# Maturing a nanobody against a RelE/ParE family toxin

The target is a type II toxin-antitoxin system RelE/ParE family toxin from Candidatus Uhrbacteria, and the binder is a nanobody.

Target sequence: MFQVFISDDAGEFVRSLPKDAREKMKDIFRALQFYPQTKHLRMKKLTGQEVFRIRVGRYRILCEIDGKMCRIDINAINDRKDVYR

Starting binder: QVQLQESGGGLVQAGGSLRLSCTTSGLTSSPNFMSWFRQAPGEEREFVGAIIWTLGSADYADSVKGRFTISRDNAKNTFYLQMNSLKTEDTAVYYCAAVGSDGLNVNPSNVYWGQGTQVTVSS

In silico complex, binder last:
Amino acid sequence: MFQVFISDDAGEFVRSLPKDAREKMKDIFRALQFYPQTKHLRMKKLTGQEVFRIRVGRYRILCEIDGKMCRIDINAINDRKDVYR
Amino acid sequence: QVQLQESGGGLVQAGGSLRLSCTTSGLTSSPNFMSWFRQAPGEEREFVGAIIWTLGSADYADSVKGRFTISRDNAKNTFYLQMNSLKTEDTAVYYCAAVGSDGLNVNPSNVYWGQGTQVTVSS
Repeated sequence: MFQVFISDDAGEFVRSLPKDAREKMKDIFRALQFYPQTKHLRMKKLTGQEVFRIRVGRYRILCEIDGKMCRIDINAINDRKDVYR
Repeated sequence: QVQLQESGGGLVQAGGSLRLSCTTSGLTSSPNFMSWFRQAPGEEREFVGAIIWTLGSADYADSVKGRFTISRDNAKNTFYLQMNSLKTEDTAVYYCAAVGSDGLNVNPSNVYWGQGTQVTVSS
């Protein structure tokens, strides 16, 4: 089982979301504990890195997975609208 | 006190169907994430499937894909595993798992397991 940590910036972003979106983010973090059993998440490893992107509607989650430490760090969460504008 | 209870196991002939239930209690909010695992005698516990209900997003082990489906009841405290076209290889104790943390950080101590329900598929 993996432990999931959230950066201060990502945490602030999640807490600013509407309740429904915030709860969806939390459910994704719960599901990440079961990595690699996460094919139900829209999850892609970024080339040349141990960094993964997860898409949730209009949002993107960036995380790092350390399989040796059984640790996932949620580094950033962005609104797709903000990134493309 | 968080508790998960599986039920609905039993003896069924190959090609038959069973519906397992996982009822949750003691969680501060109704769970949207549920995972199913199984363990055959002498084997390690293996993944069967998982769902995030509110996202409509589910995944299944290749060995059960197309035959098993996870769903949730309207009261939001019971998840089901519908098992169709059962094979003798599906014989195992089936376990459900949920996460009880309400915070943004989660760890393995927040994962809760049921006691298991026996499914036996005869030829």

Every structure and outcome below is computed, not measured: a change in binding means that a structure prediction model rates the variant's interface differently. Residues are numbered sequentially along each chain, not by an antibody scheme.

## Small polar residues in CDR1 and CDR2

Step 1 combines S35G in CDR1 with T54G in CDR2. In the starting design, the binder's S35 only grazes the target's F34, and its T54 sits at the margin of K24 and D27 on the target. Together, S35G and T54G are predicted to render the binder far less potent at binding the target than the starting design, which therefore stays the best design so far. The model no longer settles on a placement for the variant, so there are no new contacts to read. Glycine has no side chain and adds flexibility, which may cost the loops some order, but the pair can't show which mutation matters more.

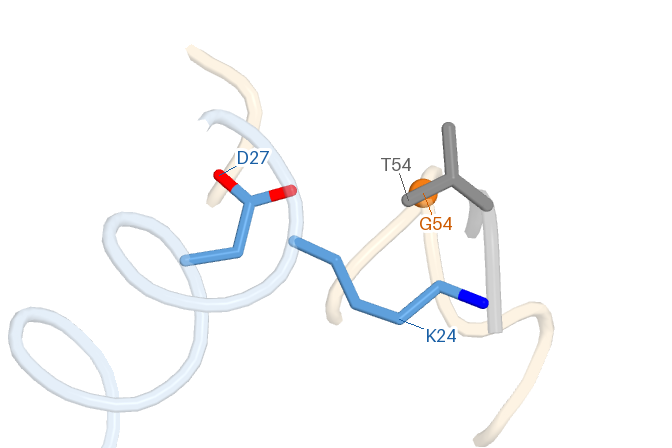
Close-up of T54G, with the old side chain in gray, the new one in orange and the target's K24 and D27 in blue. The close-ups each come from a single predicted structure, whose polar contacts are dashed; the text counts only contacts that most of the models share.

## The CDR3 edge against the target's strand and helix

Step 2 changes two CDR3 residues, S101R and V106Y. The binder's S101 makes a backbone hydrogen bond to the target's R30. V106 pairs backbone to backbone with V4 and lies against V4, R30 and Q33. Against the target, the S101R and V106Y variant is predicted to perform better than the starting design, and it becomes the best design so far. R101 keeps the bond to R30 and adds a salt bridge to the target's E23, despite the like charge of R30 nearby. Y106 keeps its pairing with V4 and now also covers I6 and F29. The broad aromatic ring probably suits this greasy patch, though the gain belongs to the pair.

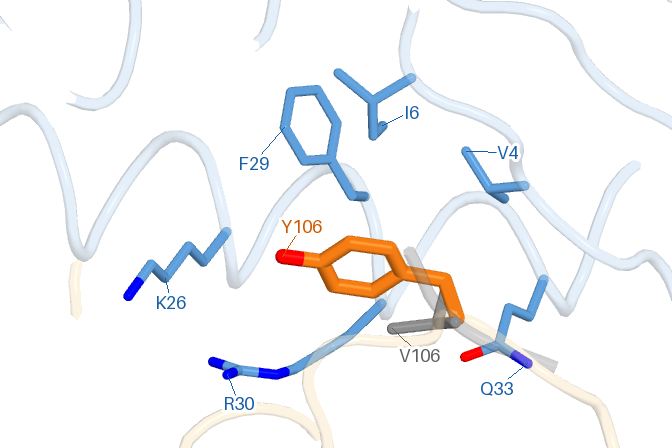
Close-up of V106Y with the target's V4, I6, K26, F29, R30 and Q33.

Step 3 tries R101Q with P108T. R101 holds the salt bridge to E23 just described, while the binder's P108 rests on the target's M1, F2 and Q3. Curator note — with R101Q and P108T in place, the binder is predicted to bind the target far worse, and neither mutation is kept. Q101 retains only the backbone bond to R30, and T108 comes no closer than the fringe of Q3 and V4. Glutamine is uncharged and can't replace the salt bridge. The lost proline contacts may matter as much.

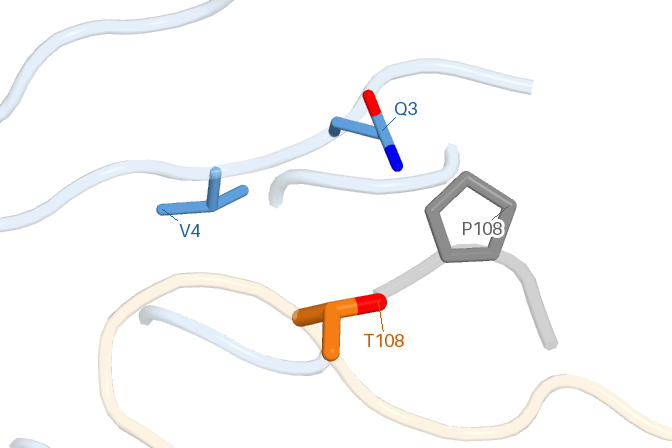
Close-up of P108T with the target's Q3 and V4, the old binder laid onto the new pose.

Step 4 pairs W53F in CDR2 with N107G in CDR3. W53 has no steady contact with the target, and N107 offers a backbone hydrogen bond to Q33. Relative to the best design so far, W53F with N107G is predicted to bind better, and both mutations are carried forward. F53 still touches nothing steadily, and G107 keeps the bond to Q33. Nearby, Y106 trades its own backbone bond to Q33 for one to Q3, and the binder's W113 now rests on M1. These small shifts don't really explain the gain.

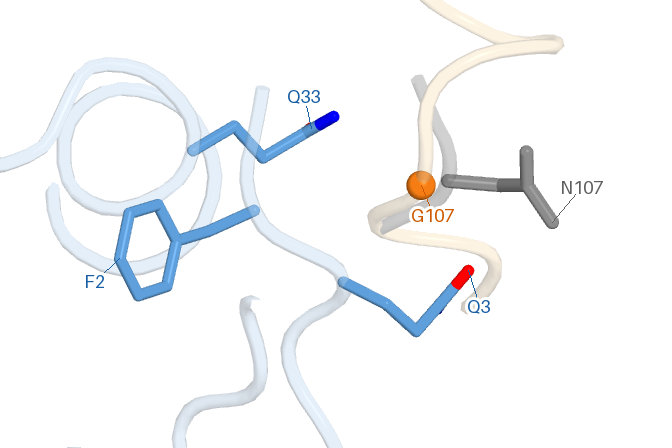
Close-up of N107G with the target's F2, Q3 and Q33.

## Greasy contacts around A31 and F34

Step 5 brings in I52L from CDR2 and A97Y from CDR3. The binder's I52 packs against the target's A31 and H40, and A97 against F34. The grip of the I52L and A97Y variant on the target is predicted to loosen, so the best design so far is unchanged. L52 exchanges A31 for D27 while keeping H40. Y97 reaches both M1 and F34, but W113 loses its contacts with those same two residues. The bulky tyrosine may simply displace the tryptophan, giving little net gain.

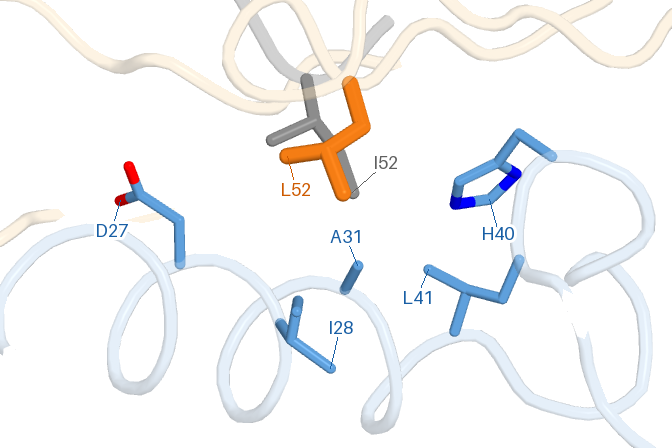
Close-up of I52L with the target's D27, I28, A31, H40 and L41.

## Charge and size along CDR3

Step 6 returns to two familiar positions with R101K and Y106D. R101 bridges to E23, and Y106 covers V4, I6, F29, R30 and Q33 as well as making backbone bonds to Q3 and V4. R101K and Y106D together are predicted to render the binder far less potent at binding the target, and both are dropped. K101 still lies on R30 and keeps the backbone bond there, but the salt bridge to E23 is gone. D106 has no steady contact at all. A short, charged aspartate can't replace the aromatic surface, which is probably a large part of the loss.

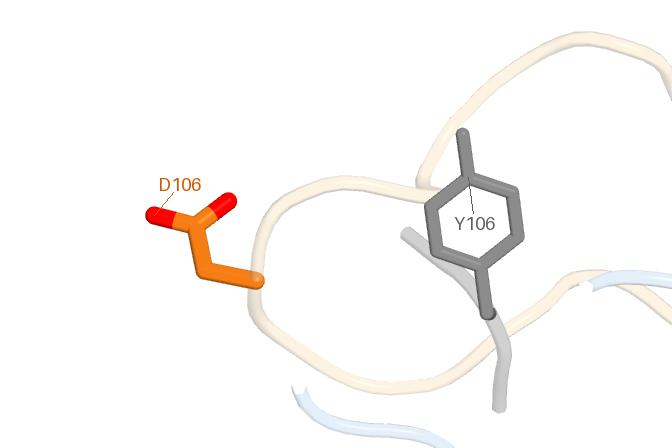
Close-up of Y106D, the old binder laid onto the new pose, with no target residue close enough to be drawn.

Step 7 joins T54N in CDR2 to G100K in CDR3. By now T54 makes a hydrogen bond to the target's D27, while G100 merely skirts R30. Against the target, the T54N and G100K variant is predicted to perform worse than the best design so far, which stays in place. N54 keeps the bond to D27, and K100 stays just as peripheral to R30 as the glycine was. The contacts don't account for the drop.

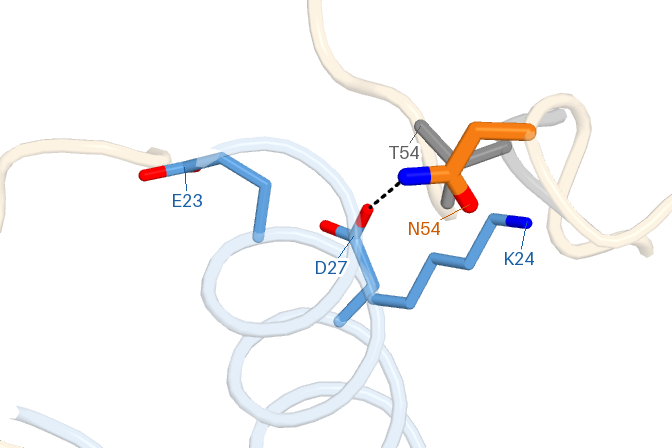
Close-up of T54N with the target's E23, K24 and D27.

## The CDR2 rim

Step 8 places two positive charges in CDR2, L55K and S57R. The binder's L55 packs on the target's K24 and I28, and S57 uses its side chain to hydrogen-bond to the backbone of H40. Curator note — with L55K and S57R in place, the binder is predicted to bind the target worse, so neither is adopted. K55 leaves K24 and I28 and only brushes V56. R57 lies against H40 but gives up the hydrogen bond. Lysine shares K24's positive charge, which may be why it turns away from the spot leucine filled.

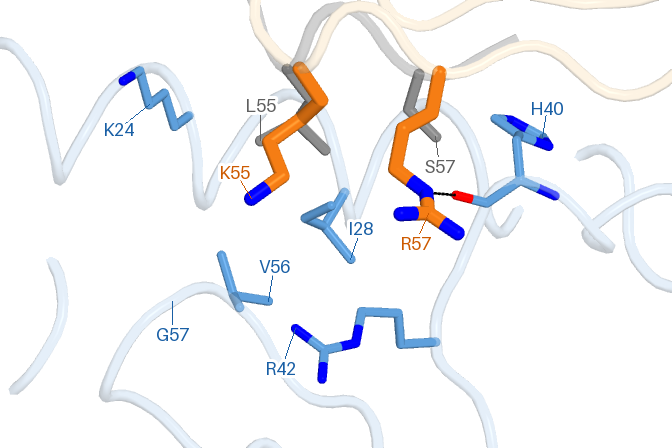
Close-up of S57R and L55K with the target's K24, I28, H40, R42, V56 and G57.

Step 9 tests one mutation alone, G100Q. The binder's G100 still lies at the margin of R30. Relative to the best design so far, G100Q is predicted to bind far worse, and glycine stays. Q100 gains no real contact of its own, while N32 in CDR1 loses both its hydrogen bond to D27 and its packing there. Glutamine carries no charge, so repulsion from R30 can't be the whole story at this position. A long side chain where glycine has none is an explanation that also fits G100K.

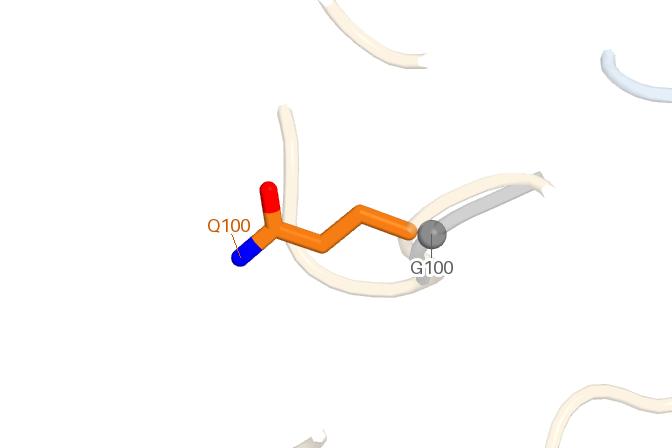
Close-up of G100Q, with no target residue close enough to be drawn.

Step 10 is another single mutation, T54S. T54 contributes its hydrogen bond to D27. The grip of the T54S variant on the target is predicted to neither tighten nor loosen, and the best design so far keeps its threonine. S54 makes the same bond to D27. Both side chains are small and carry a hydroxyl group, which probably explains why they are interchangeable here.

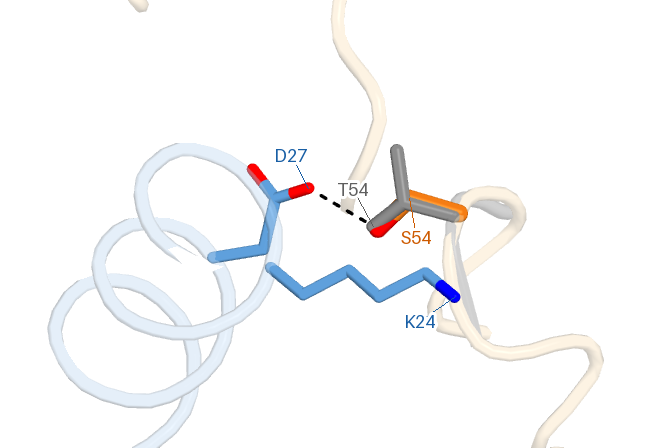
Close-up of T54S with the target's K24 and D27.

Step 11 combines S57G in CDR2 with L104I in CDR3. S57 holds the backbone of H40 through its side chain, and L104 has no steady contact in the current design. S57G with L104I is predicted to render the binder about equally potent at binding the target, so nothing is carried forward. G57 hardly meets H40, and I104 remains without a steady partner. Meanwhile, the binder's D59 picks up a hydrogen bond to the backbone of K39, which may offset the one lost at position 57.

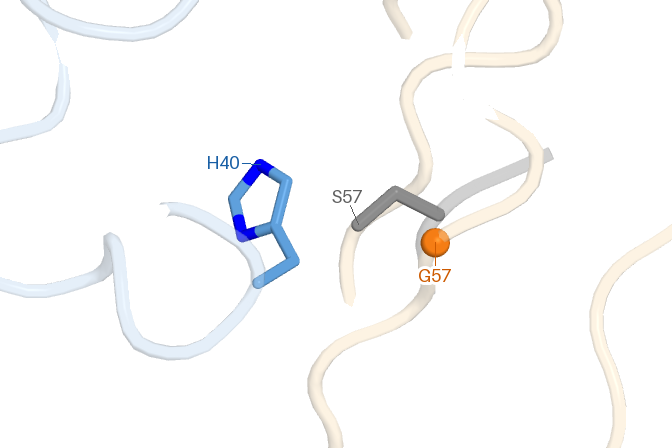
Close-up of S57G with the target's H40.

## Charged side chains at D27 and the strand edge

Step 12 introduces two positive charges, T54K and Y106R. T54 is bonded to D27, and Y106 spreads over V4, I6, F29, R30 and Q33. Against the target, the T54K and Y106R variant is predicted to perform far worse than the best design so far, and it is set aside. The model finds no dependable placement, so new contacts can't be read. Arginine is long but has no aromatic ring to lay on the greasy patch, a likely part of the problem.

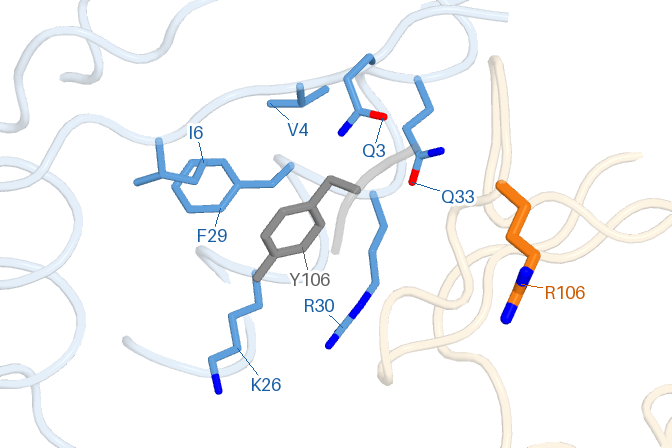
Close-up of Y106R with the target's Q3, V4, I6, K26, F29, R30 and Q33, the variant laid onto the earlier design's pose.

Step 13 reverses the charge at the same two positions, T54D and Y106E. The residues replaced are again T54, bonded to D27, and the widely packed Y106. Curator note — with T54D and Y106E in place, the binder is predicted to bind the target far worse, and the tyrosine and threonine remain. Once more the predicted placement is unreliable. Since aspartate, glutamate and arginine at position 106 all accompany large losses, the missing aromatic surface fits better than the sign of the charge.

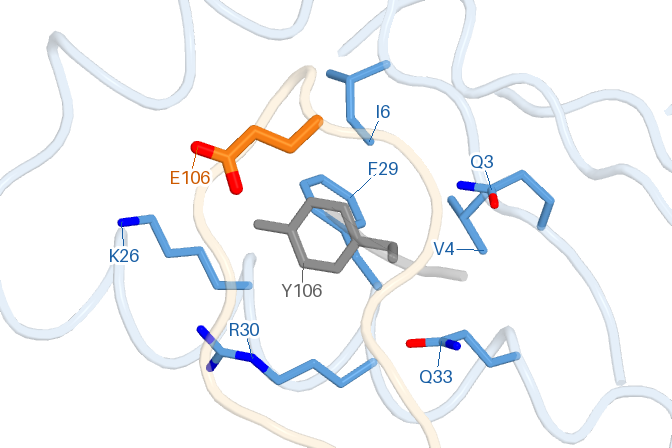
Close-up of Y106E with the target's Q3, V4, I6, K26, F29, R30 and Q33, the variant laid onto the earlier design's pose.

## The greasy core of CDR1 and CDR2

Step 14 trims two side chains, I52V and N105G. I52 packs on A31 and H40, while N105 only skims Q3. Relative to the best design so far, I52V with N105G is predicted to bind about the same, and the original residues stay. V52 keeps H40 but lets go of A31, and G105 has no steady contact. Valine is still greasy, which may be enough at position 52.

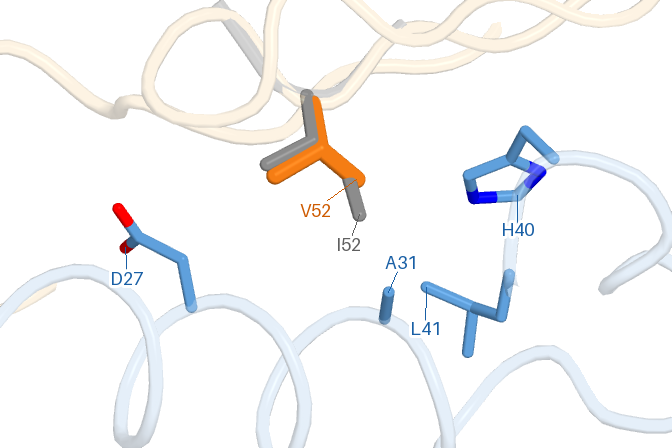
Close-up of I52V with the target's D27, A31, H40 and L41.

Step 15 makes a single change in CDR1, F33V. The binder's F33 packs on the target's A31 and F34. The grip of the F33V variant on the target is predicted to tighten, and V33 enters the best design so far. V33 keeps A31, exchanges F34 for D27 and R30, and leaves F34 to the binder's S35. A50 now meets H40 and V111 meets M1, although W113 loses M1 and F34. The smaller side chain may let its neighbors sit closer to the target.

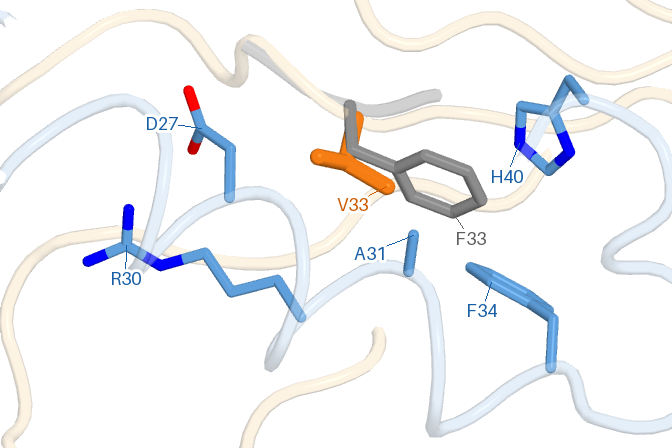
Close-up of F33V with the target's D27, R30, A31, F34 and H40.

Step 16 pairs I51S in CDR2 with G107M in CDR3. I51 barely reaches H40, and G107 makes its backbone bond to Q33. I51S and G107M together are predicted to render the binder far less potent at binding the target, so the design from step 15 stands. S51 is as marginal as I51 was, and M107 has no steady contact. S109 takes over a backbone bond to Q33, but Y106 loses its backbone bonds to Q3 and V4. Methionine's bulk may disturb this stretch, though I51S can't be ruled out as a cause.

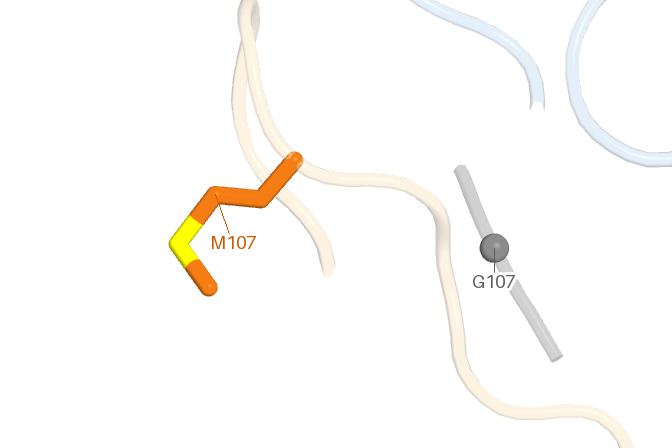
Close-up of G107M, the old binder laid onto the new pose, with no target residue close enough to be drawn.

The overall best design carries F33V, W53F, S101R, V106Y and N107G, and is predicted to bind far better than the starting design.

Final binder: QVQLQESGGGLVQAGGSLRLSCTTSGLTSSPNVMSWFRQAPGEEREFVGAIIFTLGSADYADSVKGRFTISRDNAKNTFYLQMNSLKTEDTAVYYCAAVGRDGLNYGPSNVYWGQGTQVTVSS

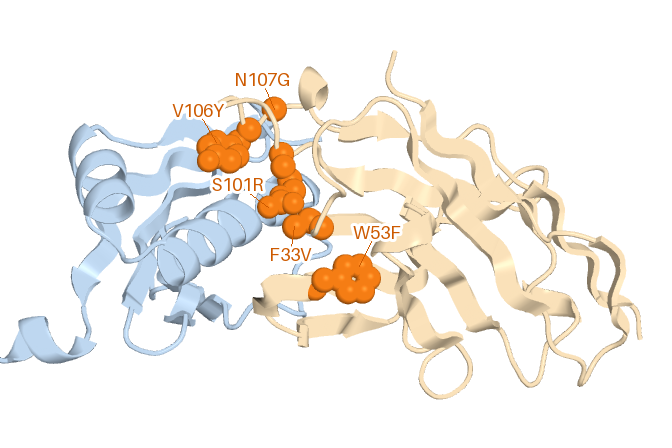
The whole final complex, with the target in pale blue, the binder in pale orange and the side chains that differ from the start as orange spheres.

## What this target wants from a binder

The predictions favor a CDR3 edge that pairs with the target's V4 and lays an aromatic side chain at position 106 over V4, I6, F29 and R30. Every charged replacement there comes with a large predicted loss, though always beside a second mutation. Arginine at 101 can reach E23, but its own share is never isolated. Glycine at 100 is the safer choice, since glutamine alone fares far worse there and lysine, tried only in a pair, also accompanies a loss. Proline at 108 and glycine at 107 are also worth keeping, with less certainty.

Facing the helix, position 54 wants a small side chain that can hydrogen-bond to D27: threonine and serine look equivalent, while the losses with glycine, lysine and aspartate all come in pairs. Valine at 33 is favored over phenylalanine on its own evidence. Position 52 accepts isoleucine or valine, and 55 seems to suit a greasy residue better than a lysine near K24. Position 57 looks tolerant of glycine, but arginine there is doubtful. Above all, the predictions advise against putting charge on the greasy patch or bulk where glycine fits.